Biochemist: The surface in question is the face of a helix, where leucines sit beside a threonine and several acidic residues. Strand and loop residues border it, among them an asparagine, an arginine, a tyrosine and two aspartates. It belongs to a DUF721 domain-containing protein from Acidobacteriota, and the binder covering it is a nanobody. These are the two chains at the start, each numbered sequentially from its first residue rather than by an antibody scheme.
Target sequence: MKQSRPVARQPQNALNQYVAALEEVYPAAKGRAHITVRSDNRVMVSVPLPTRVRERMRLFDQMAEVGTKLLLETDQYIILSGQ
Starting nanobody, the first reference: EVQLVESGGGLVQPGGSLRLSCAASGSVFNIVVQAWYRQAPGKGRELVAGIDSGGSTNYADSVKGRFTISRDNAKNTLYLQMNSLRPEDTAVYYCAFAIKNPVTGRTKSYWGQGTLVTVSS

Here is the predicted structure of the unmutated complex.
Amino acid sequence: MKQSRPVARQPQNALNQYVAALEEVYPAAKGRAHITVRSDNRVMVSVPLPTRVRERMRLFDQMAEVGTKLLLETDQYIILSGQ
Amino acid sequence: EVQLVESGGGLVQPGGSLRLSCAASGSVFNIVVQAWYRQAPGKGRELVAGIDSGGSTNYADSVKGRFTISRDNAKNTLYLQMNSLRPEDTAVYYCAFAIKNPVTGRTKSYWGQGTLVTVSS
Repeated sequence: MKQSRPVARQPQNALNQYVAALEEVYPAAKGRAHITVRSDNRVMVSVPLPTRVRERMRLFDQMAEVGTKLLLETDQYIILSGQ
Repeated sequence: EVQLVESGGGLVQPGGSLRLSCAASGSVFNIVVQAWYRQAPGKGRELVAGIDSGGSTNYADSVKGRFTISRDNAKNTLYLQMNSLRPEDTAVYYCAFAIKNPVTGRTKSYWGQGTLVTVSS
């Protein structure tokens, strides 16, 4: 019989998924994300943001969805911010 | 301990509307994120909509413009207004809260048991 429950993923796997999703929707972030871990376990992903407001708002909306999913499913709290 | 109870599901015709509620019981402090997920028969659970502590919202592409997440902080109640319902929206809907313990700083997720929404003529 296969395992009866899913294996919990490591916190680094959640960060890798977040950064991969970020780079897919915003390729300019590739190689430019700065990662900071706060004392309350929040992980800040800082990148140069799009200069056009609509693109910036869309990016935050898309990454908020990814962040919410990872927080609720893996307990890893990851937030996008600007430089 | 926090318990979440969903309500408001039911049978509705295509094009119709429903409003889901999720009431939290117990001592609820420092809510970080609240969300609705759904699981259709034979499919995986998917994030539908989320709202953070600052009130910023996010939605799955399939529901944008039709669903609205909202909350009443005084009642610790989360809502999902579902408009222009389609047969593809048929699923069990779950609410989830991420809550930060103010003493330890740790965040834990709590899930309801779900409410069934059926969209059928």
Which target residues matter, and how firm is the evidence?

Structural biologist: The helical part runs from Asp61 to Glu73, with Ala64, Glu65, Thr68, Lys69, Leu71 and Leu72 between them. Asn41, Arg42 and Tyr77 come from strands, Asp40 and Asp75 from loops. Everything here, structures and outcomes alike, is computed: plausible, but not confirmed by any measurement.

Biochemist: Take CDR1 first, with two edits in one mutant: V32I, which lengthens a hydrophobic side chain, and A35S, which adds a hydroxyl. How does it compare with the reference?

Structural biologist: It is predicted to be strongly deleterious, so the reference stays. In the reference, the binder's Val32 packs against the target's Tyr77, while Ala35 only grazes Thr68 and Leu72. The mutant has no reliably modelled interface. Perhaps the extra bulk or the added polarity is poorly accommodated, but the pair can't be separated.

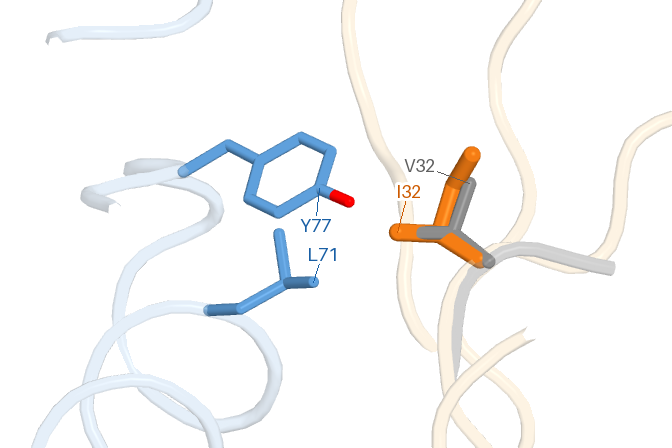
V32I laid onto the earlier design's pose, with the old side chain in gray, the new one in orange and the target's Leu71 and Tyr77 in blue. Throughout, dashed lines are the polar contacts of just the one model drawn; the text counts only contacts that most of the models share.

Biochemist: Staying in CDR1, what about F29S, aromatic to small and polar, together with V33I, one hydrophobic for a larger one?

Structural biologist: That mutant is predicted to be neutral, and the reference is kept. Phe29 has no lasting contact with the target, and neither does Ser29. Val33 packs on the target's Thr68, Leu71 and Leu72; Ile33 keeps the two leucines and loses the threonine. A likely reason for the small effect is that position 33 stays hydrophobic against a leucine-rich patch.

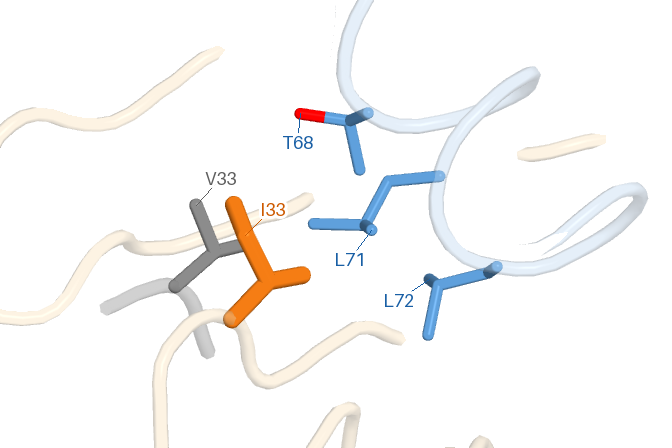
V33I, shown with the target's Thr68, Leu71 and Leu72.

Biochemist: The following mutant joins G50L in CDR2 to S109R in CDR3. Both replace a small residue with a much larger one.

Structural biologist: It underperforms the reference by a wide margin in silico and is not carried forward. Gly50 makes no lasting target contact. Ser109 is busier: its side chain hydrogen-bonds to the backbone of the target's Leu72 and to Asp75, and it packs on Leu72. With both edits the predicted binding pose becomes unreliable. Size may be the problem, though either edit could be responsible.

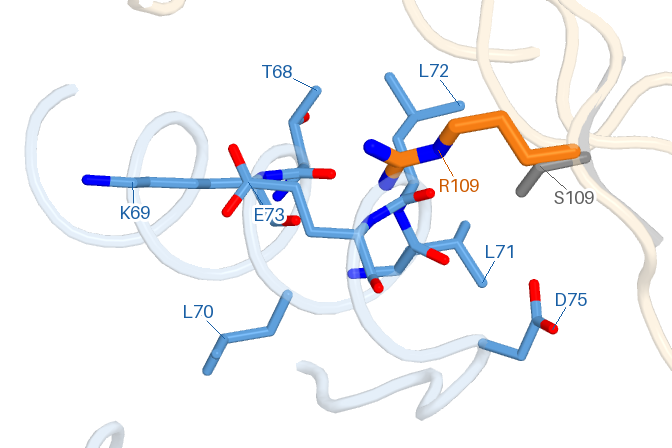
S109R laid onto the earlier design's pose, with the target's Thr68, Lys69, Leu70, Leu71, Leu72, Glu73 and Asp75.

Biochemist: P102R, also in CDR3, swaps a rigid residue for a long, positively charged one. What happens?

Structural biologist: The edit is predicted to be neutral, leaving the reference unchanged. Neither Pro102 nor Arg102 has a lasting contact with the target. The positive charge apparently finds no acidic partner, which fits the lack of effect.

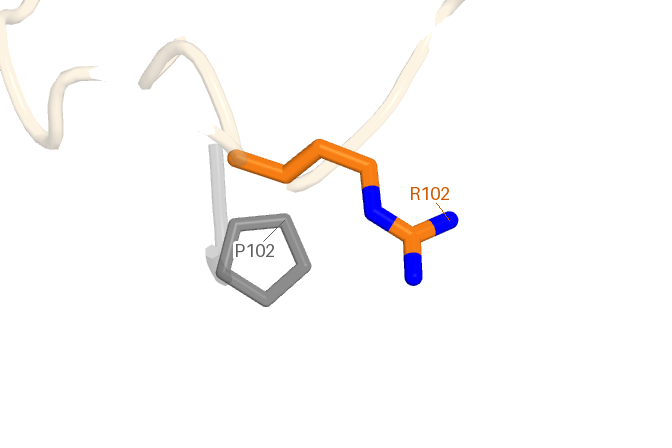
P102R, with no target residue close enough to be drawn.

Biochemist: Now two edits to aromatic residues: N58Y in CDR2 and K100F in CDR3, the second also removing a positive charge.

Structural biologist: The pair outperforms the reference in silico, by a plain margin, and becomes the new reference. Asn58 packs on the target's Ala64 and Glu65; Tyr58 keeps only Glu65. Lys100 forms a salt bridge with Asp40, whereas Phe100 packs on that same aspartate. Elsewhere, Val33 loses Leu71 and Leu47 loses Thr68. The contacts listed don't explain the gain, and neither edit can claim it alone.

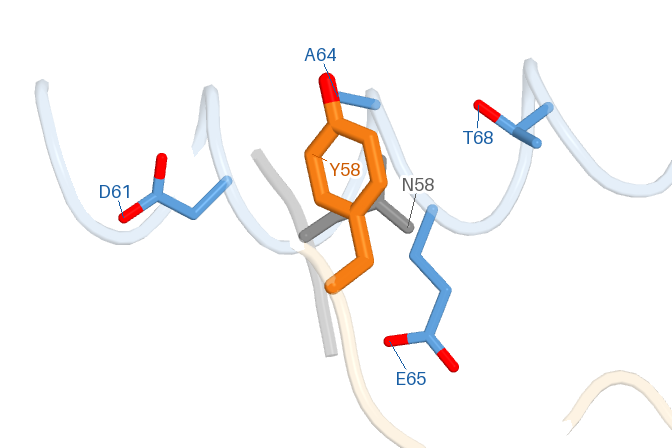
N58Y, shown with the target's Asp61, Ala64, Glu65 and Thr68.

Biochemist: With Tyr58 and Phe100 in the reference, consider S109T in CDR3. It keeps the hydroxyl and adds a methyl group.

Structural biologist: Even so, it is predicted to be strongly deleterious, and Ser109 stays. In this reference, Ser109 packs on the target's Leu72, and its side chain bonds to the backbone of Leu72 and to Asp75. Its own backbone also hydrogen-bonds to Asp75. None of this is reliably retained in the mutant. Since the hydroxyl is still there, the added bulk is the likelier culprit.

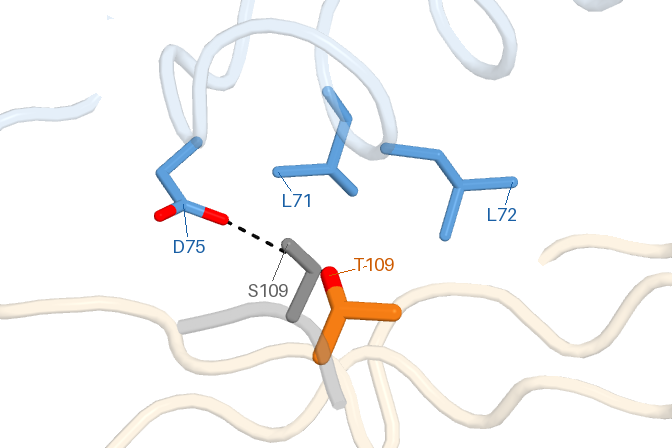
S109T, shown with the target's Leu71, Leu72 and Asp75.

Biochemist: Back in CDR1, how does A35V do, a modest increase in hydrophobic size?

Structural biologist: Far worse than the reference, which it does not replace: the edit is predicted to be deleterious. Ala35 makes only marginal contact with the target's Leu72, yet the model loses confidence in the whole interface once valine is there. A plausible reading is that there is little room for a larger side chain.

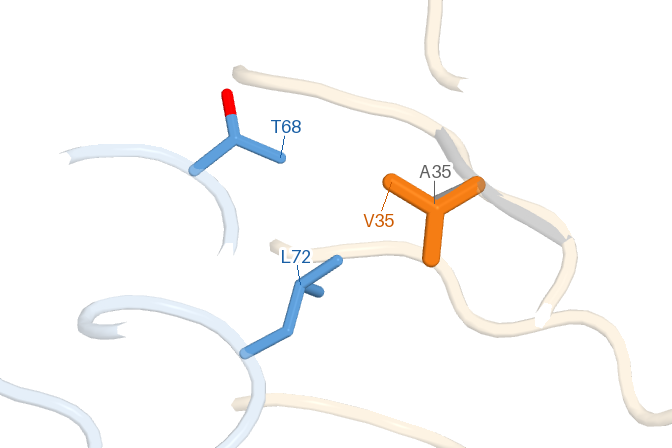
A35V laid onto the earlier design's pose, with the target's Thr68 and Leu72.

Biochemist: Two CDR3 edits come next, A98N and G105N, each introducing a polar amide.

Structural biologist: Together they underperform severely in silico, so the reference holds. Ala98 packs on the target's Leu71, and Gly105 uses its backbone to hydrogen-bond to Asn41. Neither contact survives in a dependable pose. Placing a polar side chain against Leu71 is one possible cause, but the mutant doesn't isolate it.

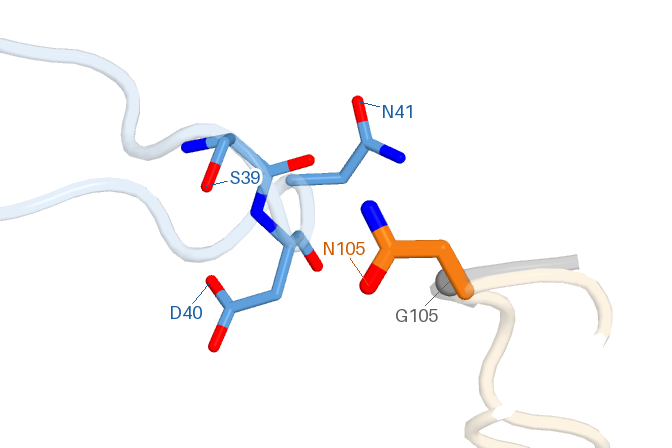
G105N laid onto the earlier design's pose, with the target's Ser39, Asp40 and Asn41.

Biochemist: What if position 35 in CDR1 takes a proline, A35P?

Structural biologist: This edit is predicted to be strongly deleterious and is dropped. Ala35 has just its slight touch on the target's Leu72 to lose, so direct contact is a poor explanation. Proline restricts the backbone, and that may disturb CDR1; the model gives no trustworthy arrangement to check it against.

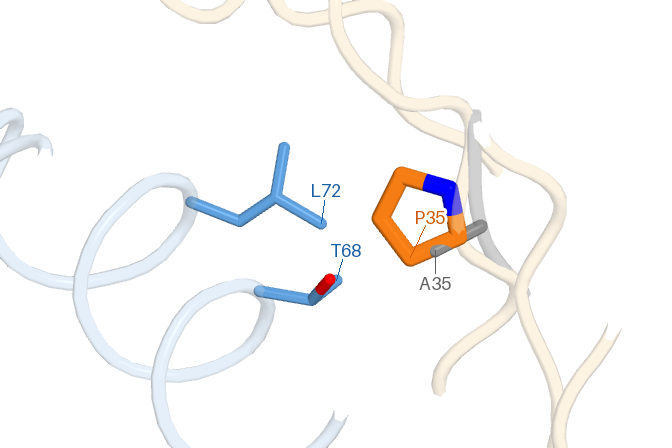
A35P laid onto the earlier design's pose, with the target's Thr68 and Leu72.

Biochemist: And V32L with V33T, two neighbouring CDR1 edits, one still hydrophobic and the other more polar?

Structural biologist: The mutant falls far behind the reference in silico, and both valines remain. Val32 packs on the target's Tyr77, and Val33 on Thr68 and Leu72. With the two edits, no interface is predicted with confidence. Threonine's polarity suits a leucine poorly, which may contribute, but Leu32 could equally be at fault.

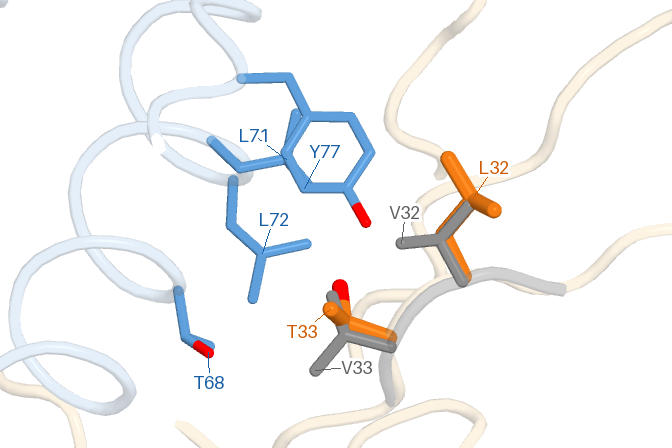
V33T and V32L laid onto the earlier design's pose, with the target's Thr68, Leu71, Leu72 and Tyr77.

Biochemist: T107F, in CDR3, replaces a small polar side chain with a large aromatic one. Where does that land?

Structural biologist: It is predicted to be beneficial, plainly so, and Phe107 enters the reference. Thr107 packs only on the target's Leu71, while Phe107 packs on Leu71, Asn41 and Tyr77. Val33 also gains Leu71 and Tyr77, and Leu47 gains Thr68, though Ser109 loses its bond to the backbone of Leu72. The larger hydrophobic surface probably accounts for the improvement.

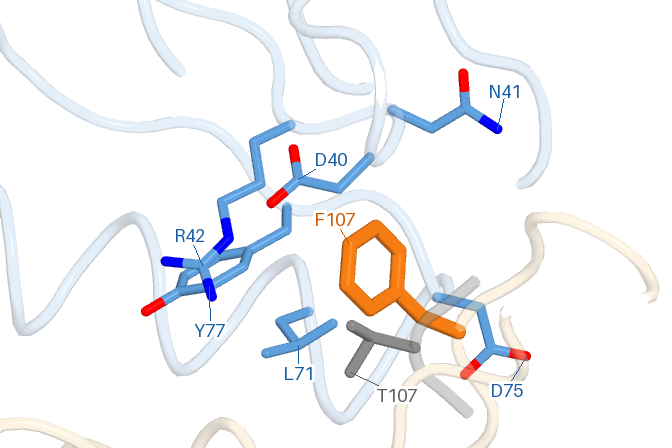
T107F, shown with the target's Asp40, Asn41, Arg42, Leu71, Asp75 and Tyr77.

Biochemist: Against that reference, what does S109D do, putting a negative charge in CDR3?

Structural biologist: It is strongly deleterious by prediction, and Ser109 is retained. The serine packs on the target's Leu72 and hydrogen-bonds to Asp75. An aspartate there would set one negative charge near another, and repulsion is a reasonable inference. The model offers no convincing pose for the mutant.

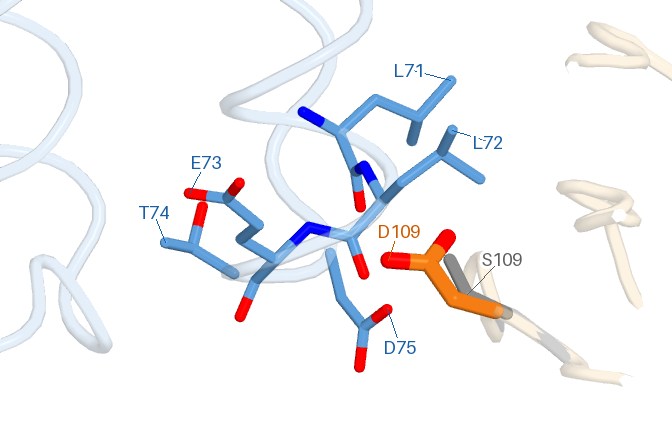
S109D laid onto the earlier design's pose, with the target's Leu71, Leu72, Glu73, Thr74 and Asp75.

Biochemist: Next door is K108E, which reverses a charge in CDR3.

Structural biologist: This one underperforms the reference in silico, plainly though not drastically, and isn't adopted. Both Lys108 and Glu108 make only fleeting contact with the target's Asp75. The contact looks the same on paper, but the charge beside that aspartate changes from opposite to like, which may explain the loss.

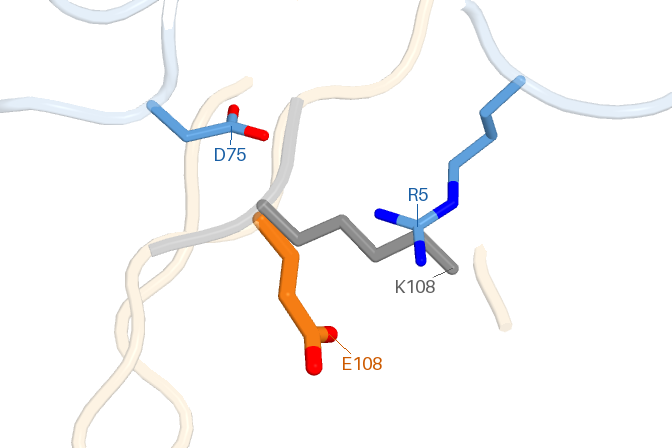
K108E, with the old binder laid onto the new pose and the target's Arg5 and Asp75 drawn.

Biochemist: Consider a mutant with Y58N in CDR2 and F107V in CDR3. Both side chains shrink.

Structural biologist: It is predicted to be far worse than the reference, which stands. Tyr58 packs on the target's Ala64, Glu65 and Thr68 and hydrogen-bonds to Thr68; Asn58 loses only the packing on Thr68. Val107 keeps Leu71 but gives up Asn41 and Tyr77, and Val33 loses Tyr77 too. Lost hydrophobic surface at 107 is a candidate cause, not yet separated from the change at 58.

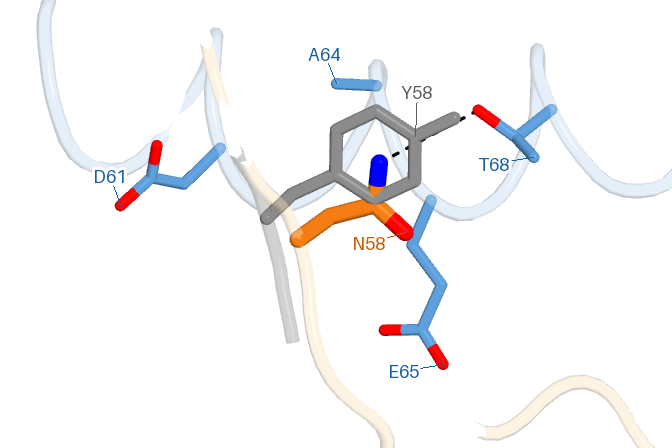
Y58N, shown with the target's Asp61, Ala64, Glu65 and Thr68.

Biochemist: How about G105Y, which turns the smallest CDR3 residue into a bulky aromatic?

Structural biologist: Predicted to be neutral, so the reference keeps its glycine. The contact at 105 is a hydrogen bond from the binder's backbone to the target's Asn41, and it is present with either residue. Because the side chain doesn't make that bond, its identity may matter less here.

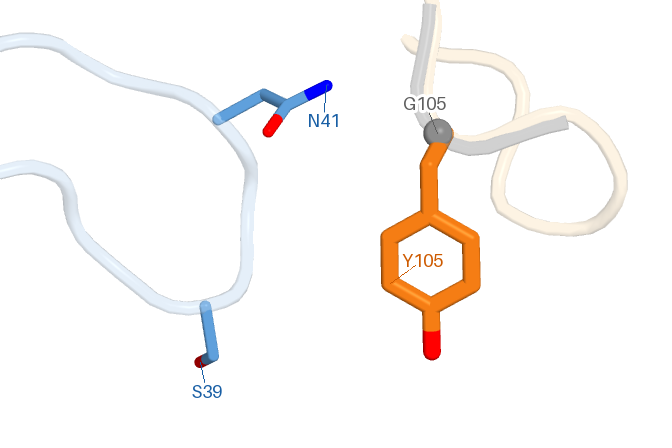
G105Y, shown with the target's Ser39 and Asn41.

Biochemist: Position 58 in CDR2 again, this time Y58E alone, trading an aromatic ring for a negative charge.

Structural biologist: The result is about level with the reference, a neutral prediction, and Tyr58 stays. Glu58 gives up packing on the target's Ala64 and Glu65, but keeps its hydrogen bond to Thr68 and adds one to the backbone of Glu65. Trp111 gains a bond to the backbone of Leu72, while Val33 loses Thr68. Gains and losses seem roughly to cancel.

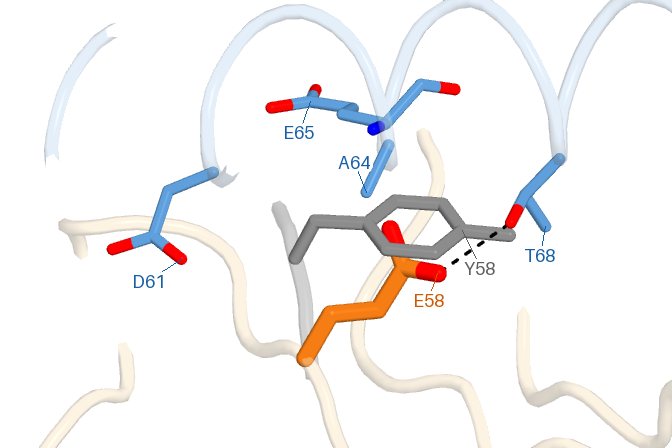
Y58E, shown with the target's Asp61, Ala64, Glu65 and Thr68.

Biochemist: V32Y, in CDR1, adds both a ring and a hydroxyl.

Structural biologist: It underperforms the reference plainly in silico, and Val32 remains. The new residue actually makes more contacts: Tyr32 still packs on the target's Tyr77, adds Arg42 and hydrogen-bonds to Asp40. Phe107 loses Asn41 in exchange. That one loss hardly explains the result, so the cause stays open.

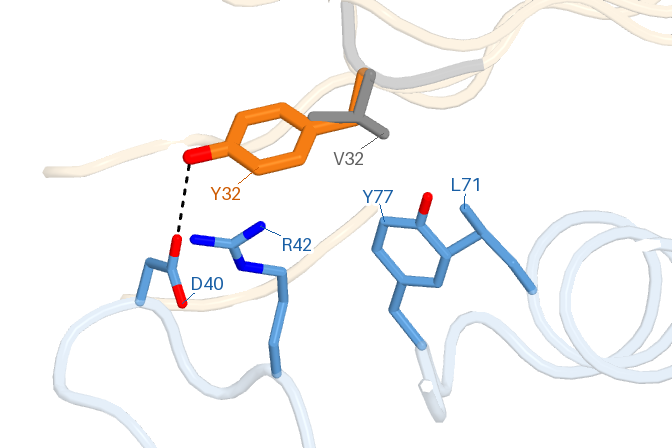
V32Y, shown with the target's Asp40, Arg42, Leu71 and Tyr77.

Biochemist: And Y58N by itself in CDR2, with Phe107 left in place?

Structural biologist: It outperforms the reference by a large margin in silico and becomes the new reference. Asn58 packs on the target's Ala64 and Glu65 and keeps the hydrogen bond to Thr68, losing only the packing there. Those contacts don't explain so large a gain. The comparison is still informative: with Asn58 present, Phe107 is predicted to be far better than Val107.

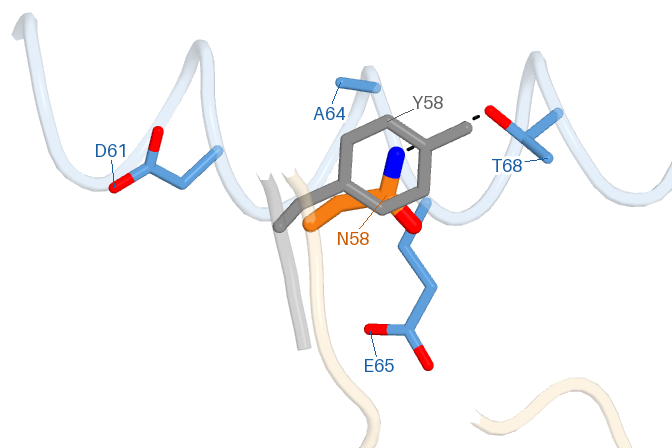
Y58N as a single edit, shown with the target's Asp61, Ala64, Glu65 and Thr68.

Biochemist: Finally for CDR1, A35P in this new background?

Structural biologist: The edit is predicted to be deleterious, by a plain margin, and Ala35 stays. Pro35 packs on the target's Thr68, where Ala35 barely reaches Thr68 and Leu72. Asn58 and the binder's Lys64 both gain Asp61, the lysine through a salt bridge, and Phe107 gains Asp75. Against that, Val33 loses Leu71 and Tyr77, and Tyr37 loses its hydrogen bond to Glu73. Proline's backbone restriction may shift the balance.

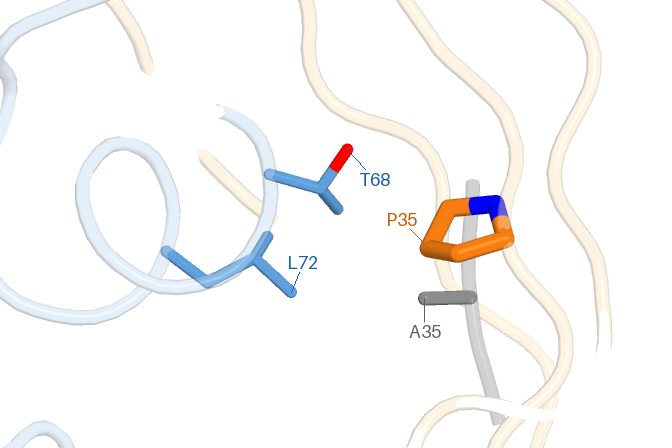
A35P in the later background, shown with the target's Thr68 and Leu72.

Biochemist: Which design is the overall best, then, and how does it differ from the start?

Structural biologist: It is the Y58N mutant, predicted to be far better than the starting nanobody. Position 58 is back to its original asparagine, so the net changes are K100F and T107F.
Final nanobody: EVQLVESGGGLVQPGGSLRLSCAASGSVFNIVVQAWYRQAPGKGRELVAGIDSGGSTNYADSVKGRFTISRDNAKNTLYLQMNSLRPEDTAVYYCAFAIFNPVTGRFKSYWGQGTLVTVSS

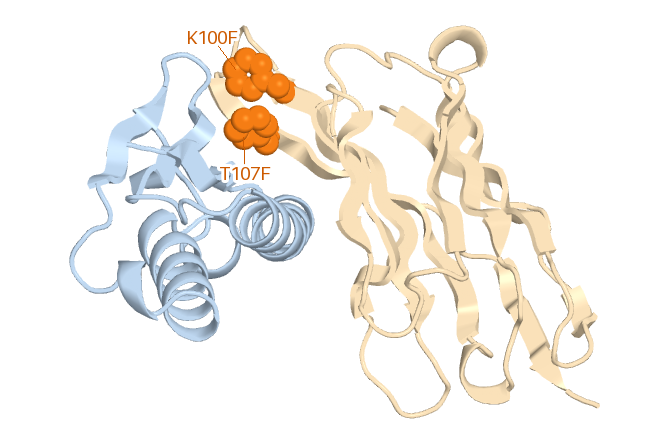
The whole final complex, with the target in pale blue, the binder in pale orange and the side chains that differ from the start as orange spheres.

Biochemist: What does this target want from a binder?

Structural biologist: The predictions favor a compact hydrophobic core against Leu71, Leu72 and Tyr77, with polar contacts around it. Position 107 has the clearest lesson: a large aromatic there reaches Leu71, Asn41 and Tyr77. Phe100 packs on Asp40, but it arrived alongside N58Y, so its own contribution is unproven.

In CDR1, keep Val32, since no replacement helps, although only tyrosine is tested alone. Position 33 should probably stay hydrophobic: isoleucine is tolerated alongside F29S, and threonine appears only in a failing pair. Ala35 is best left alone, as valine and proline both do worse by themselves.

At 58, with Phe107 present, asparagine is favored over tyrosine or glutamate; it is polar and bonds to Thr68. Position 109 wants serine, small and able to hydrogen-bond near Leu72 and Asp75. Threonine and aspartate both fail there, as does arginine when paired with G50L. Avoid adding negative charge at 108 or 109, close to Asp75.

Gly105 tolerates tyrosine, probably because its backbone makes the contact, while asparagine there is tested only together with A98N. Position 102 touches nothing and accepts arginine. Tyr37, Leu47, Ala96 and Trp111 also line the predicted interface, but no edit tests them, so keeping them is the cautious choice.